Engineer: The site mixes greasy side chains with hydroxyls and arginines, so a binder has to bury carbon without stranding polar groups. It belongs to a YbhB/YbcL family Raf kinase inhibitor-like protein from a Streptomyces species.

Target sequence: MASLSTIRRGIPVTAERFRLSSPDVRNGGRIPETAWANGFGCTGGNQPIWLQWKGAPKTARGFAVSMQDLDAPTGSGFWHWMAWDIPADTTSLGRALPAGATSGANDAGLAGYAGPCPPAGDIAHRYRITVYALDTPDLGLPATSTPAVAALTLSSHIIGYGRITATARR

Starting 68-residue minibinder: DDDDDEDEEELREMEGMLEEVEKEIESTTDKKEKKFLEQIYEKGLKLFGEMKERHRLKKLGLIDDDDQ

In silico complex, binder last:
């Protein structure tokens, strides 16, 4: 690597892409109502979409997951979900995180997953869902860490990623 | 859509994260927590500087998206 360190779309250019998929939504598809917020004026189910992945680096020591609204009017977008220290033998996430994982704070000021609830009448918002393969089993972050702190900490540990971008509009 | 828009979006996102961490540092009173946040912030500033330099070189036509 030349002297320039590079991050593209929150991912180091050296990171190995792997396949991330969901039976609940295709890349470019719409987020199902079960995954929308139950709050902020929305009446969704507030349950994360099912995620599954293949081809993660065999050297992965752990995983993280995030969901980010790229179209929220904040500097870093709006982080709906951030979790880390997911065990290295994990290949799918259902409605609950596996034992050992840390469910972090979100930008709604709560712990865990806060589903989409974009402003009524706005453009469709893009929600970037990423599963990160990490070179460490332990980020050293308390669950109360903010999404910005978690995202910056993750950036030095990412060795692979899988990604779906999906939309919501009301 | 071209690569310049995506690069500028990523720079904005990193800058936003740094601003959020900076605000946390300013509001944190515990010395150990503040020191921890400052270390994360300093690493983020270094990365942001490298991202800005990469963007500058791309605008000048000296590198492409996949150059190293």
């Amino acid at each position: 690597m030349a002297s320039l360190s590079t991050i593209r779309r929150g991912i180091p250019v050296t990171a190995e892409r792997f396949r991330l998929s969901s039976p609940d939504v295709r890349n470019g598809g719409r987020i199902p109502e079960t995954a929308w917020a139950n709050g902020f004026g929305c009446t969704g189910g507030n349950q994360p979409i099912w995620l599954q992945w293949k081809g993660a680096p065999k050297t992965a020591r752990g995983f993280a997951v995030s969901m980010q609204d790229l179209d929220a009017p904040t500097g870093s977008g709006f982080w709906h979900w951030m979790a880390w220290d997911i065990p290295a033998d994990t290949t799918s996430l259902g409605r609950a995180l596996p034992a050992g994982a840390t469910s972090g704070a979100n930008d709604a000021g709560l712990a865990g997953y806060a589903g989409p609830c974009p402003p009524a009448g706005d453009i469709a918002h893009r929600y970037r869902i990423t599963v990160y393969a990490l070179d460490t089993p332990d980020l050293g972050l308390p669950a109360t860490s903010t999404p910005a702190v978690a995202a910056l900490t993750l950036s030095s540990h990412i060795i692979g990623y899988g990604r779906i971008t999906a939309t919501a509009r009301r | 859509d071209d690569d310049d828009d995506e690069d500028e979006e990523e720079l904005r996102e990193m800058e936003g994260m740094l601003e959020e961490v900076e605000k946390e540092i300013e509001s944190t009173t515990d010395k150990k927590e503040k020191k921890f946040l400052e270390q994360i912030y300093e690493k983020g500033l270094k990365l942001f500087g490298e991202m800005k330099e990469r963007h500058r070189l791309k605008k000048l036509g000296l590198i492409d998206d996949d150059d190293q």

Analyst: Every structure and outcome here is computed, with no binding measurements behind it. The starting design, our first baseline, has no reliable pose. Substitutions are always in the binder.

Engineer: Should Leu37Ile with Glu50Pro be considered a downgrade?

Analyst: No, essentially a lateral move in the prediction. Neither version docks convincingly, so these helix 2 changes have no contacts to compare. The baseline stays.

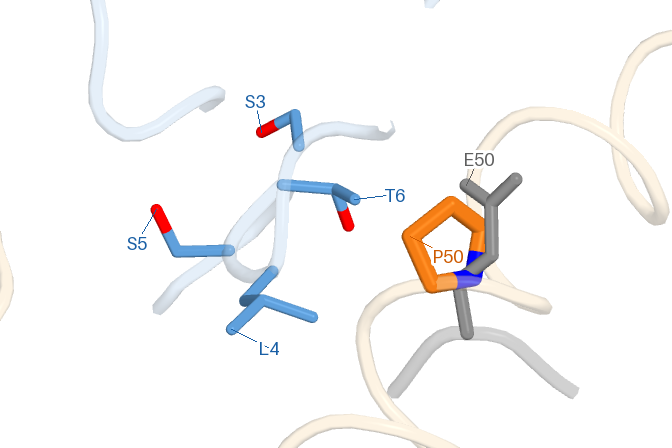
Glu50Pro near target Leu4, Ser5 and Thr6, with the old side chain gray, the new orange and target residues blue. These views use one predicted model apiece and draw its polar contacts as dashes; the text goes by what most predictions agree on, which may be fewer bonds.

Engineer: Could Met14Phe with Gly16Ser cost the binder some grip?

Analyst: No, the predicted grip tightens, making this the baseline. A pose emerges, with helix 1 resting Phe14 on target Leu152 and Ser16 on target Gly75. An aromatic ring suits exposed leucine, and serine favors helices more than glycine does, but the credit is shared.

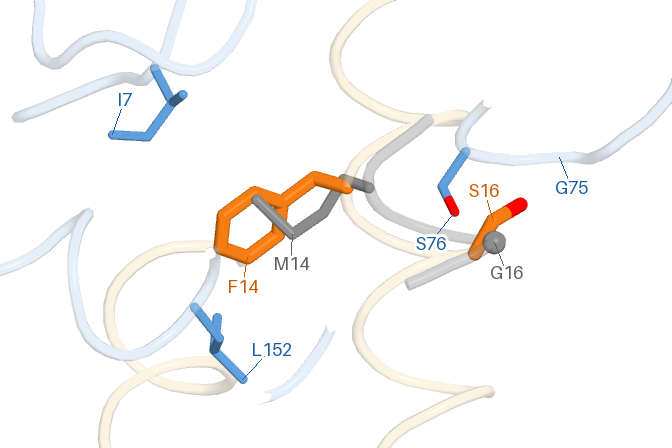
Met14Phe and Gly16Ser with target Ile7, Gly75, Ser76 and Leu152.

Engineer: Tell me whether Glu20Asn with Met51Val affects binding.

Analyst: It seems to: predicted binding weakens and the pose becomes uncertain. In the baseline, Glu20 hydrogen-bonds to target Ser76, while Met51 on helix 2 covers target Thr6 and Ile7. Both shorter replacements may lack reach.

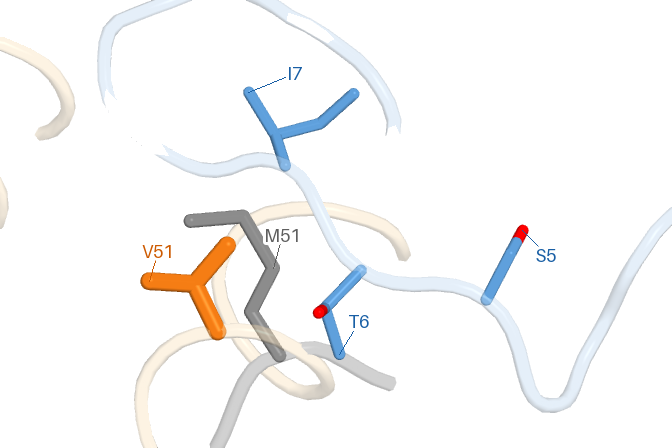
Met51Val with target Ser5, Thr6 and Ile7.

Engineer: Is the Glu10Pro, Glu24Asp, Leu57Phe mutant a downgrade?

Analyst: Yes, a large predicted downgrade, without a dependable pose. Glu10 had hydrogen-bonded to the backbone of target Arg9, and Glu24 to target Thr146, while Leu57 only grazed the target's N-terminus. Proline could distort helix 1 and aspartate could fall short, but neither is isolated.

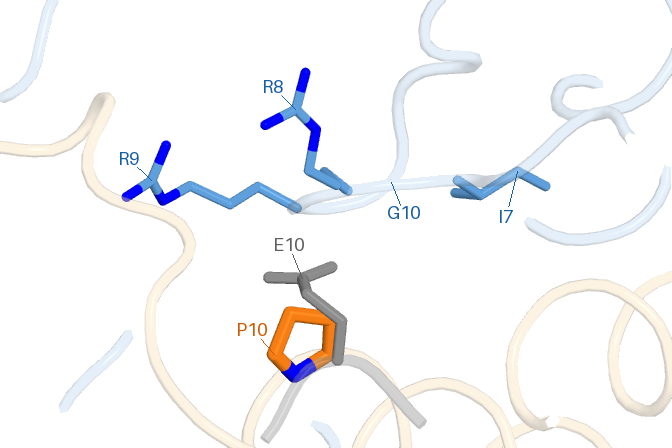
Glu10Pro with target Ile7, Arg8, Arg9 and Gly10.

Engineer: Could Leu47Met with Glu53Pro cost some grip?

Analyst: Yes, the modelled grip loosens and the pose is unresolved. Leu47 had brushed target Ser5 and Ser155, and Glu53 lay against target Leu4. Proline, lacking a backbone NH, may disrupt helix 2.

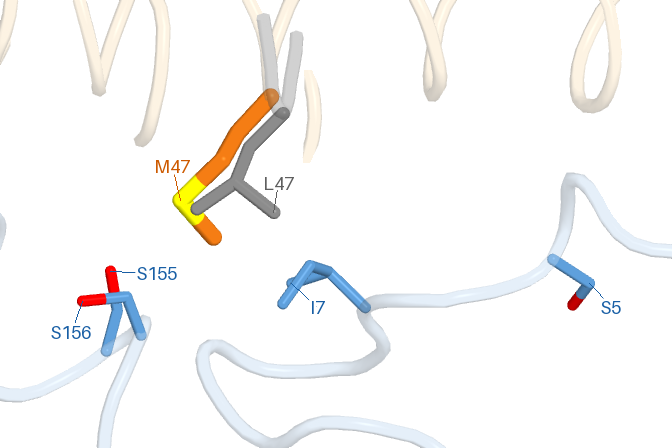
Leu47Met with target Ser5, Ile7, Ser155 and Ser156.

Engineer: Do Glu13Asp, Phe14Ile and Phe36Tyr together affect binding?

Analyst: They seem to: computed binding weakens, with no trustworthy pose. Glu13 made only glancing contact, but Phe14 covered target Leu152 and Phe36 covered target Leu141. Losing one ring or adding a hydroxyl to the other might disturb that hydrophobic packing.

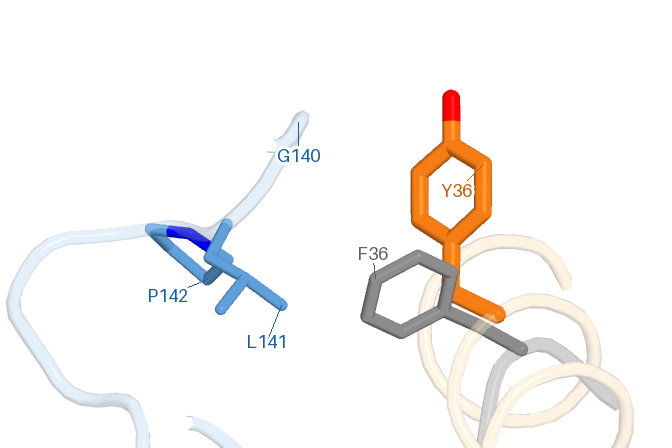
Phe36Tyr with target Gly140, Leu141 and Pro142.

Engineer: Should Asp7Glu count as a downgrade?

Analyst: No, it is predicted to be a lateral move, so the baseline stands. Asp7's salt bridge with target Arg8 disappears, as does Glu50's hydrogen bond to target Ser5. Both appear dispensable, perhaps because water competes for them.

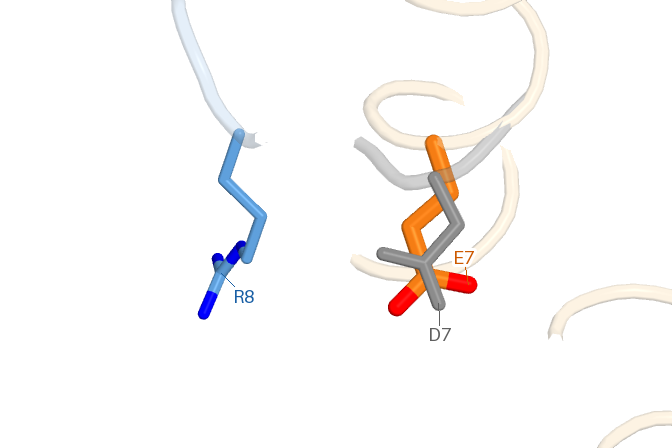
Asp7Glu with target Arg8.

Engineer: Could Glu50Asp with Glu53Asn loosen the grip?

Analyst: No, the expected grip stays as before, and so does the baseline. Asp50 still hydrogen-bonds to target Ser5 and Asn53 still meets target Leu4, so shorter polar side chains apparently suffice.

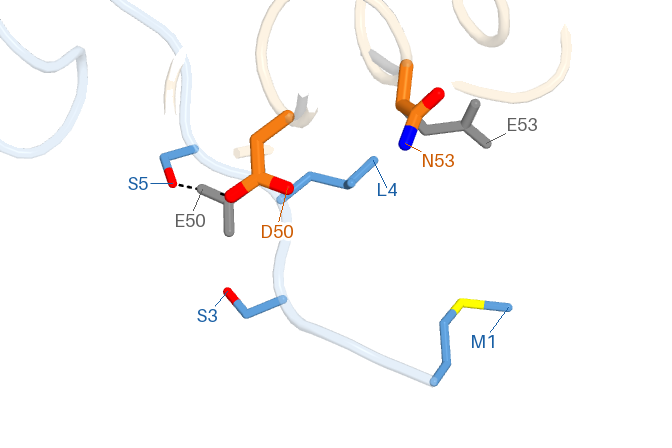
Glu50Asp and Glu53Asn with target Met1, Ser3, Leu4 and Ser5.

Engineer: Tell me whether Phe14Tyr with Glu24Leu affects binding.

Analyst: It doesn't appear to in the model, and neither is kept. Tyr14 still covers target Leu152. Leu24 gives up the hydrogen bond to target Thr146 but still presses against it, suggesting that packing can suffice there.

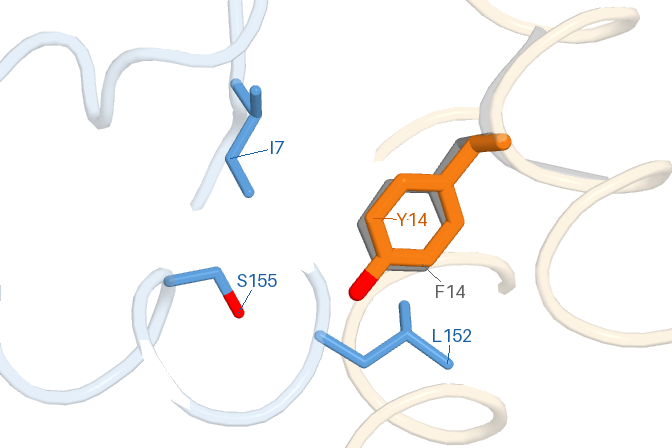
Phe14Tyr with target Ile7, Leu152 and Ser155.

Engineer: Is Glu10Ser a downgrade?

Analyst: No, a large predicted upgrade, and the new baseline. Ser10 keeps the hydrogen bond to target Arg9's backbone while shedding glutamate's packing on target Arg8 and Arg9. Binder Leu47 and Glu50 gain contacts with target Ser5 and Leu4, so the smaller residue may let helix 2 seat better.

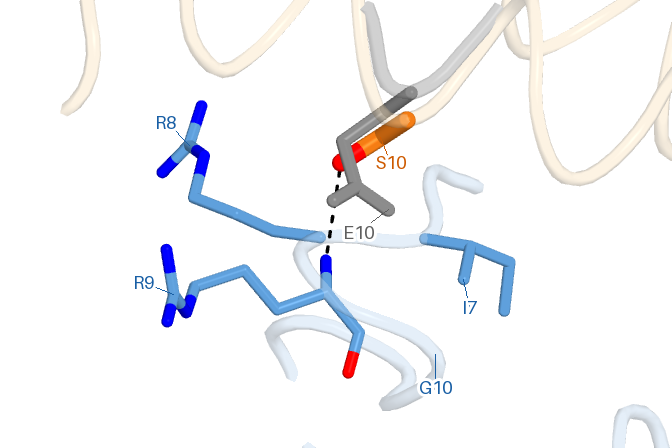
Glu10Ser with target Ile7, Arg8, Arg9 and Gly10.

Engineer: Could Phe14Tyr, Glu20Leu and Leu57Ala cost some grip?

Analyst: No, the computed grip holds, and the baseline is unchanged. Tyr14 keeps target Leu152 but loses Ile7. Leu20 keeps target Ala148 without the Ser76 hydrogen bond, and Ala57 drops a faint contact. None of those losses looks critical.

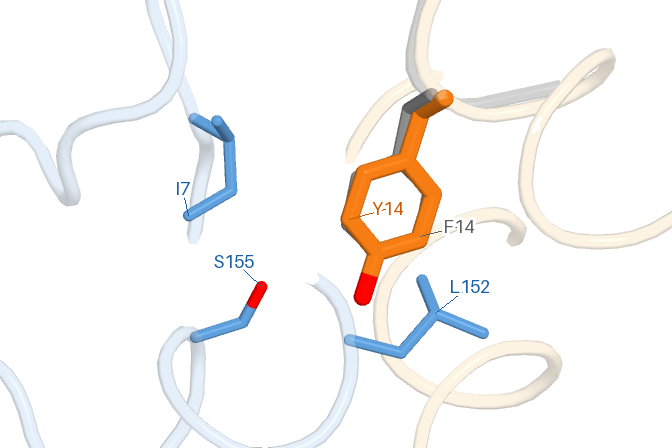
Phe14Tyr with target Ile7, Leu152 and Ser155.

Engineer: Does Met17Gln affect binding?

Analyst: Not in the prediction, so Met17 stays. Its packing on target Ala151 gives way to light touches on that residue and neighbors including Trp79 and Leu152. Glutamine's similar length may explain the tolerance.

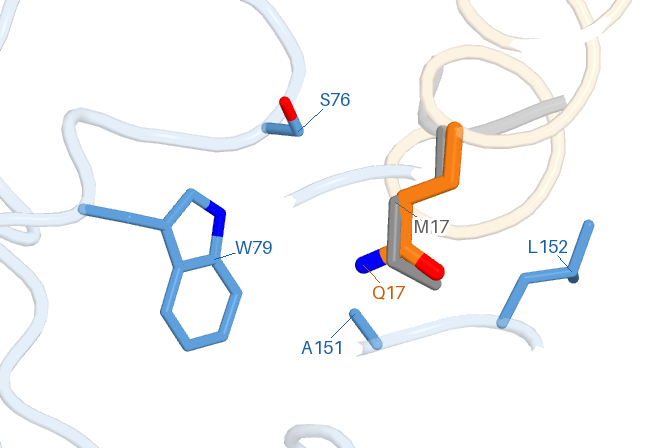
Met17Gln with target Ser76, Trp79, Ala151 and Leu152.

Engineer: Should Ser10Gly with Val21Met be considered a downgrade?

Analyst: Yes, a large one in the model, and the docking turns unreliable. Ser10 had bonded to target Arg9's backbone, and Val21 nestled among target Ala148, Val149 and Leu152. Methionine may overfill that space, or glycine may loosen helix 1.

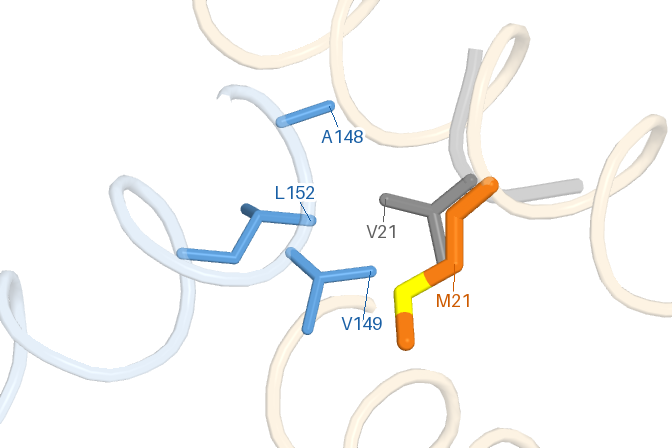
Val21Met with target Ala148, Val149 and Leu152.

Engineer: Could Leu47Ile weaken the grip?

Analyst: No, the predicted grip is much the same, and the baseline remains. Packing on target Ser5 and Ile7 becomes lighter contact, extending to Ser155 and Ser156. A close fit here seems unnecessary.

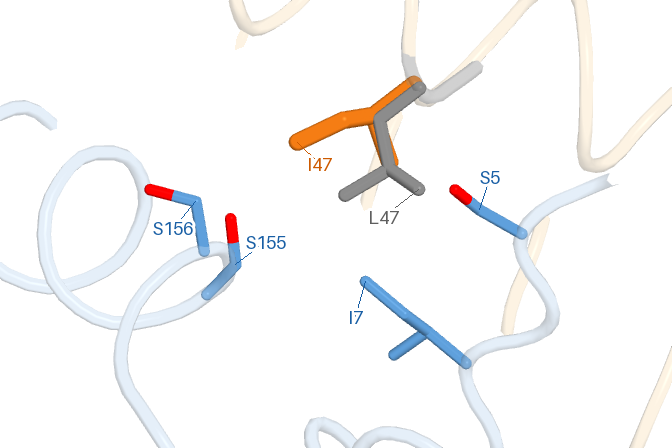
Leu47Ile with target Ser5, Ile7, Ser155 and Ser156.

Engineer: Tell me whether Glu24Ser affects binding.

Analyst: It seems to: predicted binding weakens sharply. Glutamate both hydrogen-bonds to and lies against target Thr146, whereas serine scarcely reaches it. Since leucine was tolerated in an earlier mutant, lost packing is the likelier cause.

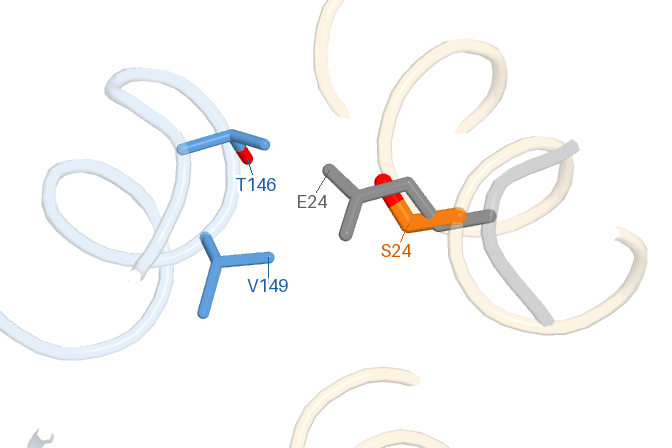
Glu24Ser with target Thr146 and Val149.

Engineer: Is the Glu6Gln, Glu24Ser, Met51Leu mutant a downgrade?

Analyst: Yes, a large computed downgrade. Gln6 settles on target Arg8 and Leu51 keeps target Ile7, but Ser24 again falls short of target Thr146. Binder Leu37 and Ile40 also lose target Val149 and Leu152. Glu24Ser could account for the drop, given its effect alone.

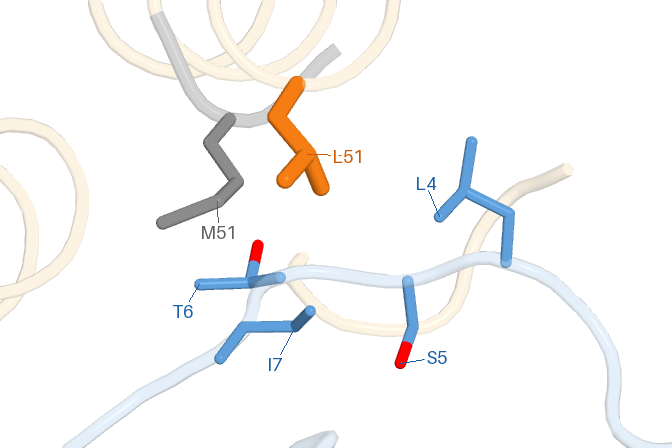
Met51Leu with target Leu4, Ser5, Thr6 and Ile7.

Engineer: Could Glu20Gln with Arg54His cost some grip?

Analyst: No, the modelled grip tightens, and both enter the baseline. Gln20 retains target Ser76 and Ala148, and His54 retains target Leu4 and Thr6, so the contacts don't explain the gain. Several mutants placed Arg54 near target Arg8, so reduced repulsion is one possibility.

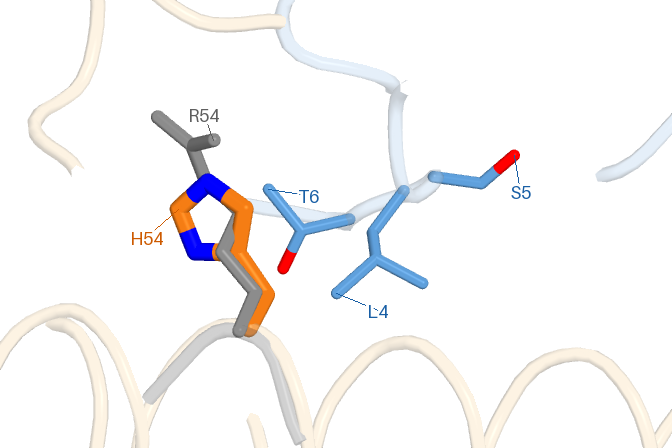
Arg54His with target Leu4, Ser5 and Thr6.

Engineer: Do Gly44Ser, Leu47Ile and Glu50His together affect binding?

Analyst: They seem to: predicted binding improves, and all three join the baseline. Ser44 meets target Leu152, which glycine did not hold. Ile47 sits more lightly, and His50 surrenders the hydrogen bonds to target Ser5. Elsewhere, binder Glu13 and Lys43 gain hydrogen bonds to target Gln68 and Ser156, and Phe36 reaches target Pro142. Leu47Ile alone was neutral, which points toward the other two or the combination.

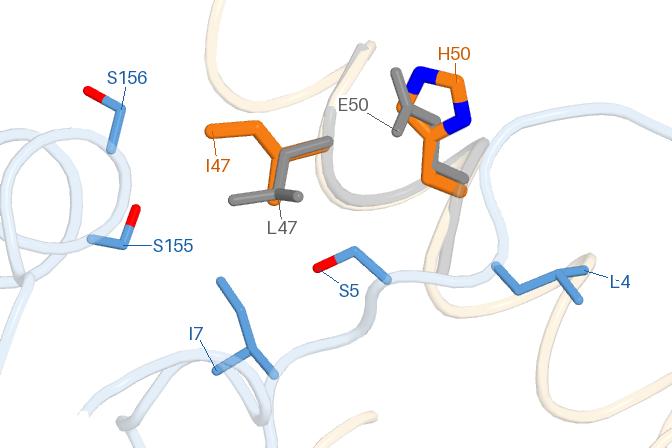
Leu47Ile and Glu50His with target Leu4, Ser5, Ile7, Ser155 and Ser156.

Engineer: Should Met51Lys be considered a downgrade?

Analyst: Yes, a large predicted downgrade. Methionine lies against target Ile7, whereas lysine finds no lasting contact, and binder His54 loses target Leu4. A charged tip probably suits this greasy spot poorly.

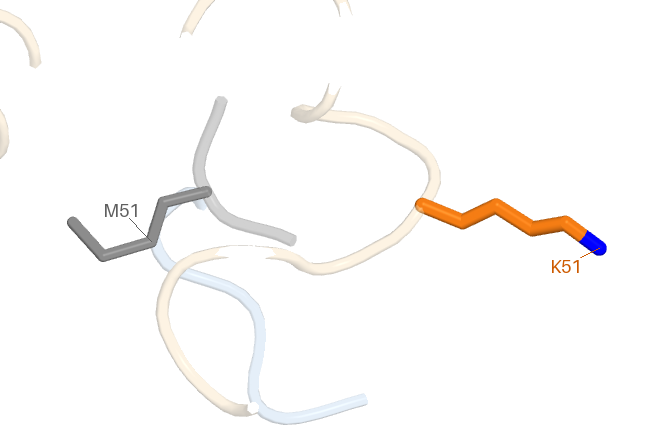
Met51Lys with the old binder laid onto the new pose and no target residue close enough to draw.

Engineer: Which design is best overall?

Analyst: The baseline carrying Glu10Ser, Met14Phe, Gly16Ser, Glu20Gln, Gly44Ser, Leu47Ile, Glu50His and Arg54His. Its predicted interface is confident and far better than the start's.

Final sequence: DDDDDEDEESLREFESMLEQVEKEIESTTDKKEKKFLEQIYEKSLKIFGHMKEHHRLKKLGLIDDDDQ

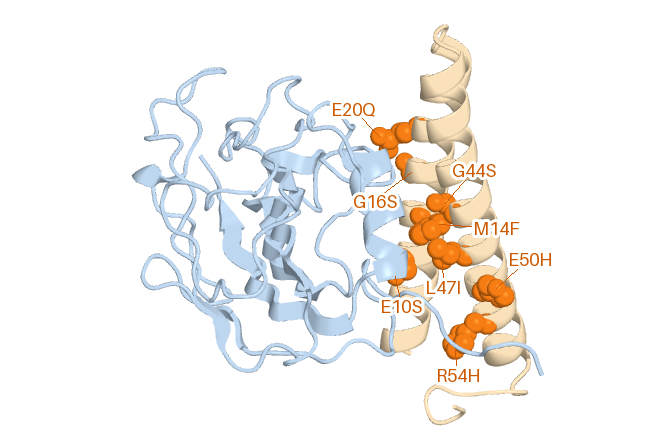
The final complex, target pale blue and binder pale orange, with side chains that differ from the start as orange spheres.

Engineer: What does this target want from a binder?

Analyst: The predictions favor covering the target's Ala148 to Leu152 stretch with an aromatic ring at binder position 14, methionine or glutamine at 17, compact valine at 21 and serine at 44. Around it, they favor Phe36 on target Leu141 and Pro142, hydrophobic Met51 on target Ile7, and enough bulk at 24, glutamate or leucine, to reach target Thr146.

Among polar contacts, they favor a small serine at 10 bonding to target Arg9's backbone, and the pairing of Gln20 at target Ser76 with His54 at target Leu4 and Thr6. Binder Asp7's salt bridge and Glu50's hydrogen bonds look expendable. The predictions argue against serine at 24 and lysine at 51 and, less certainly because other substitutions came along, against methionine at 21 and proline within the helices.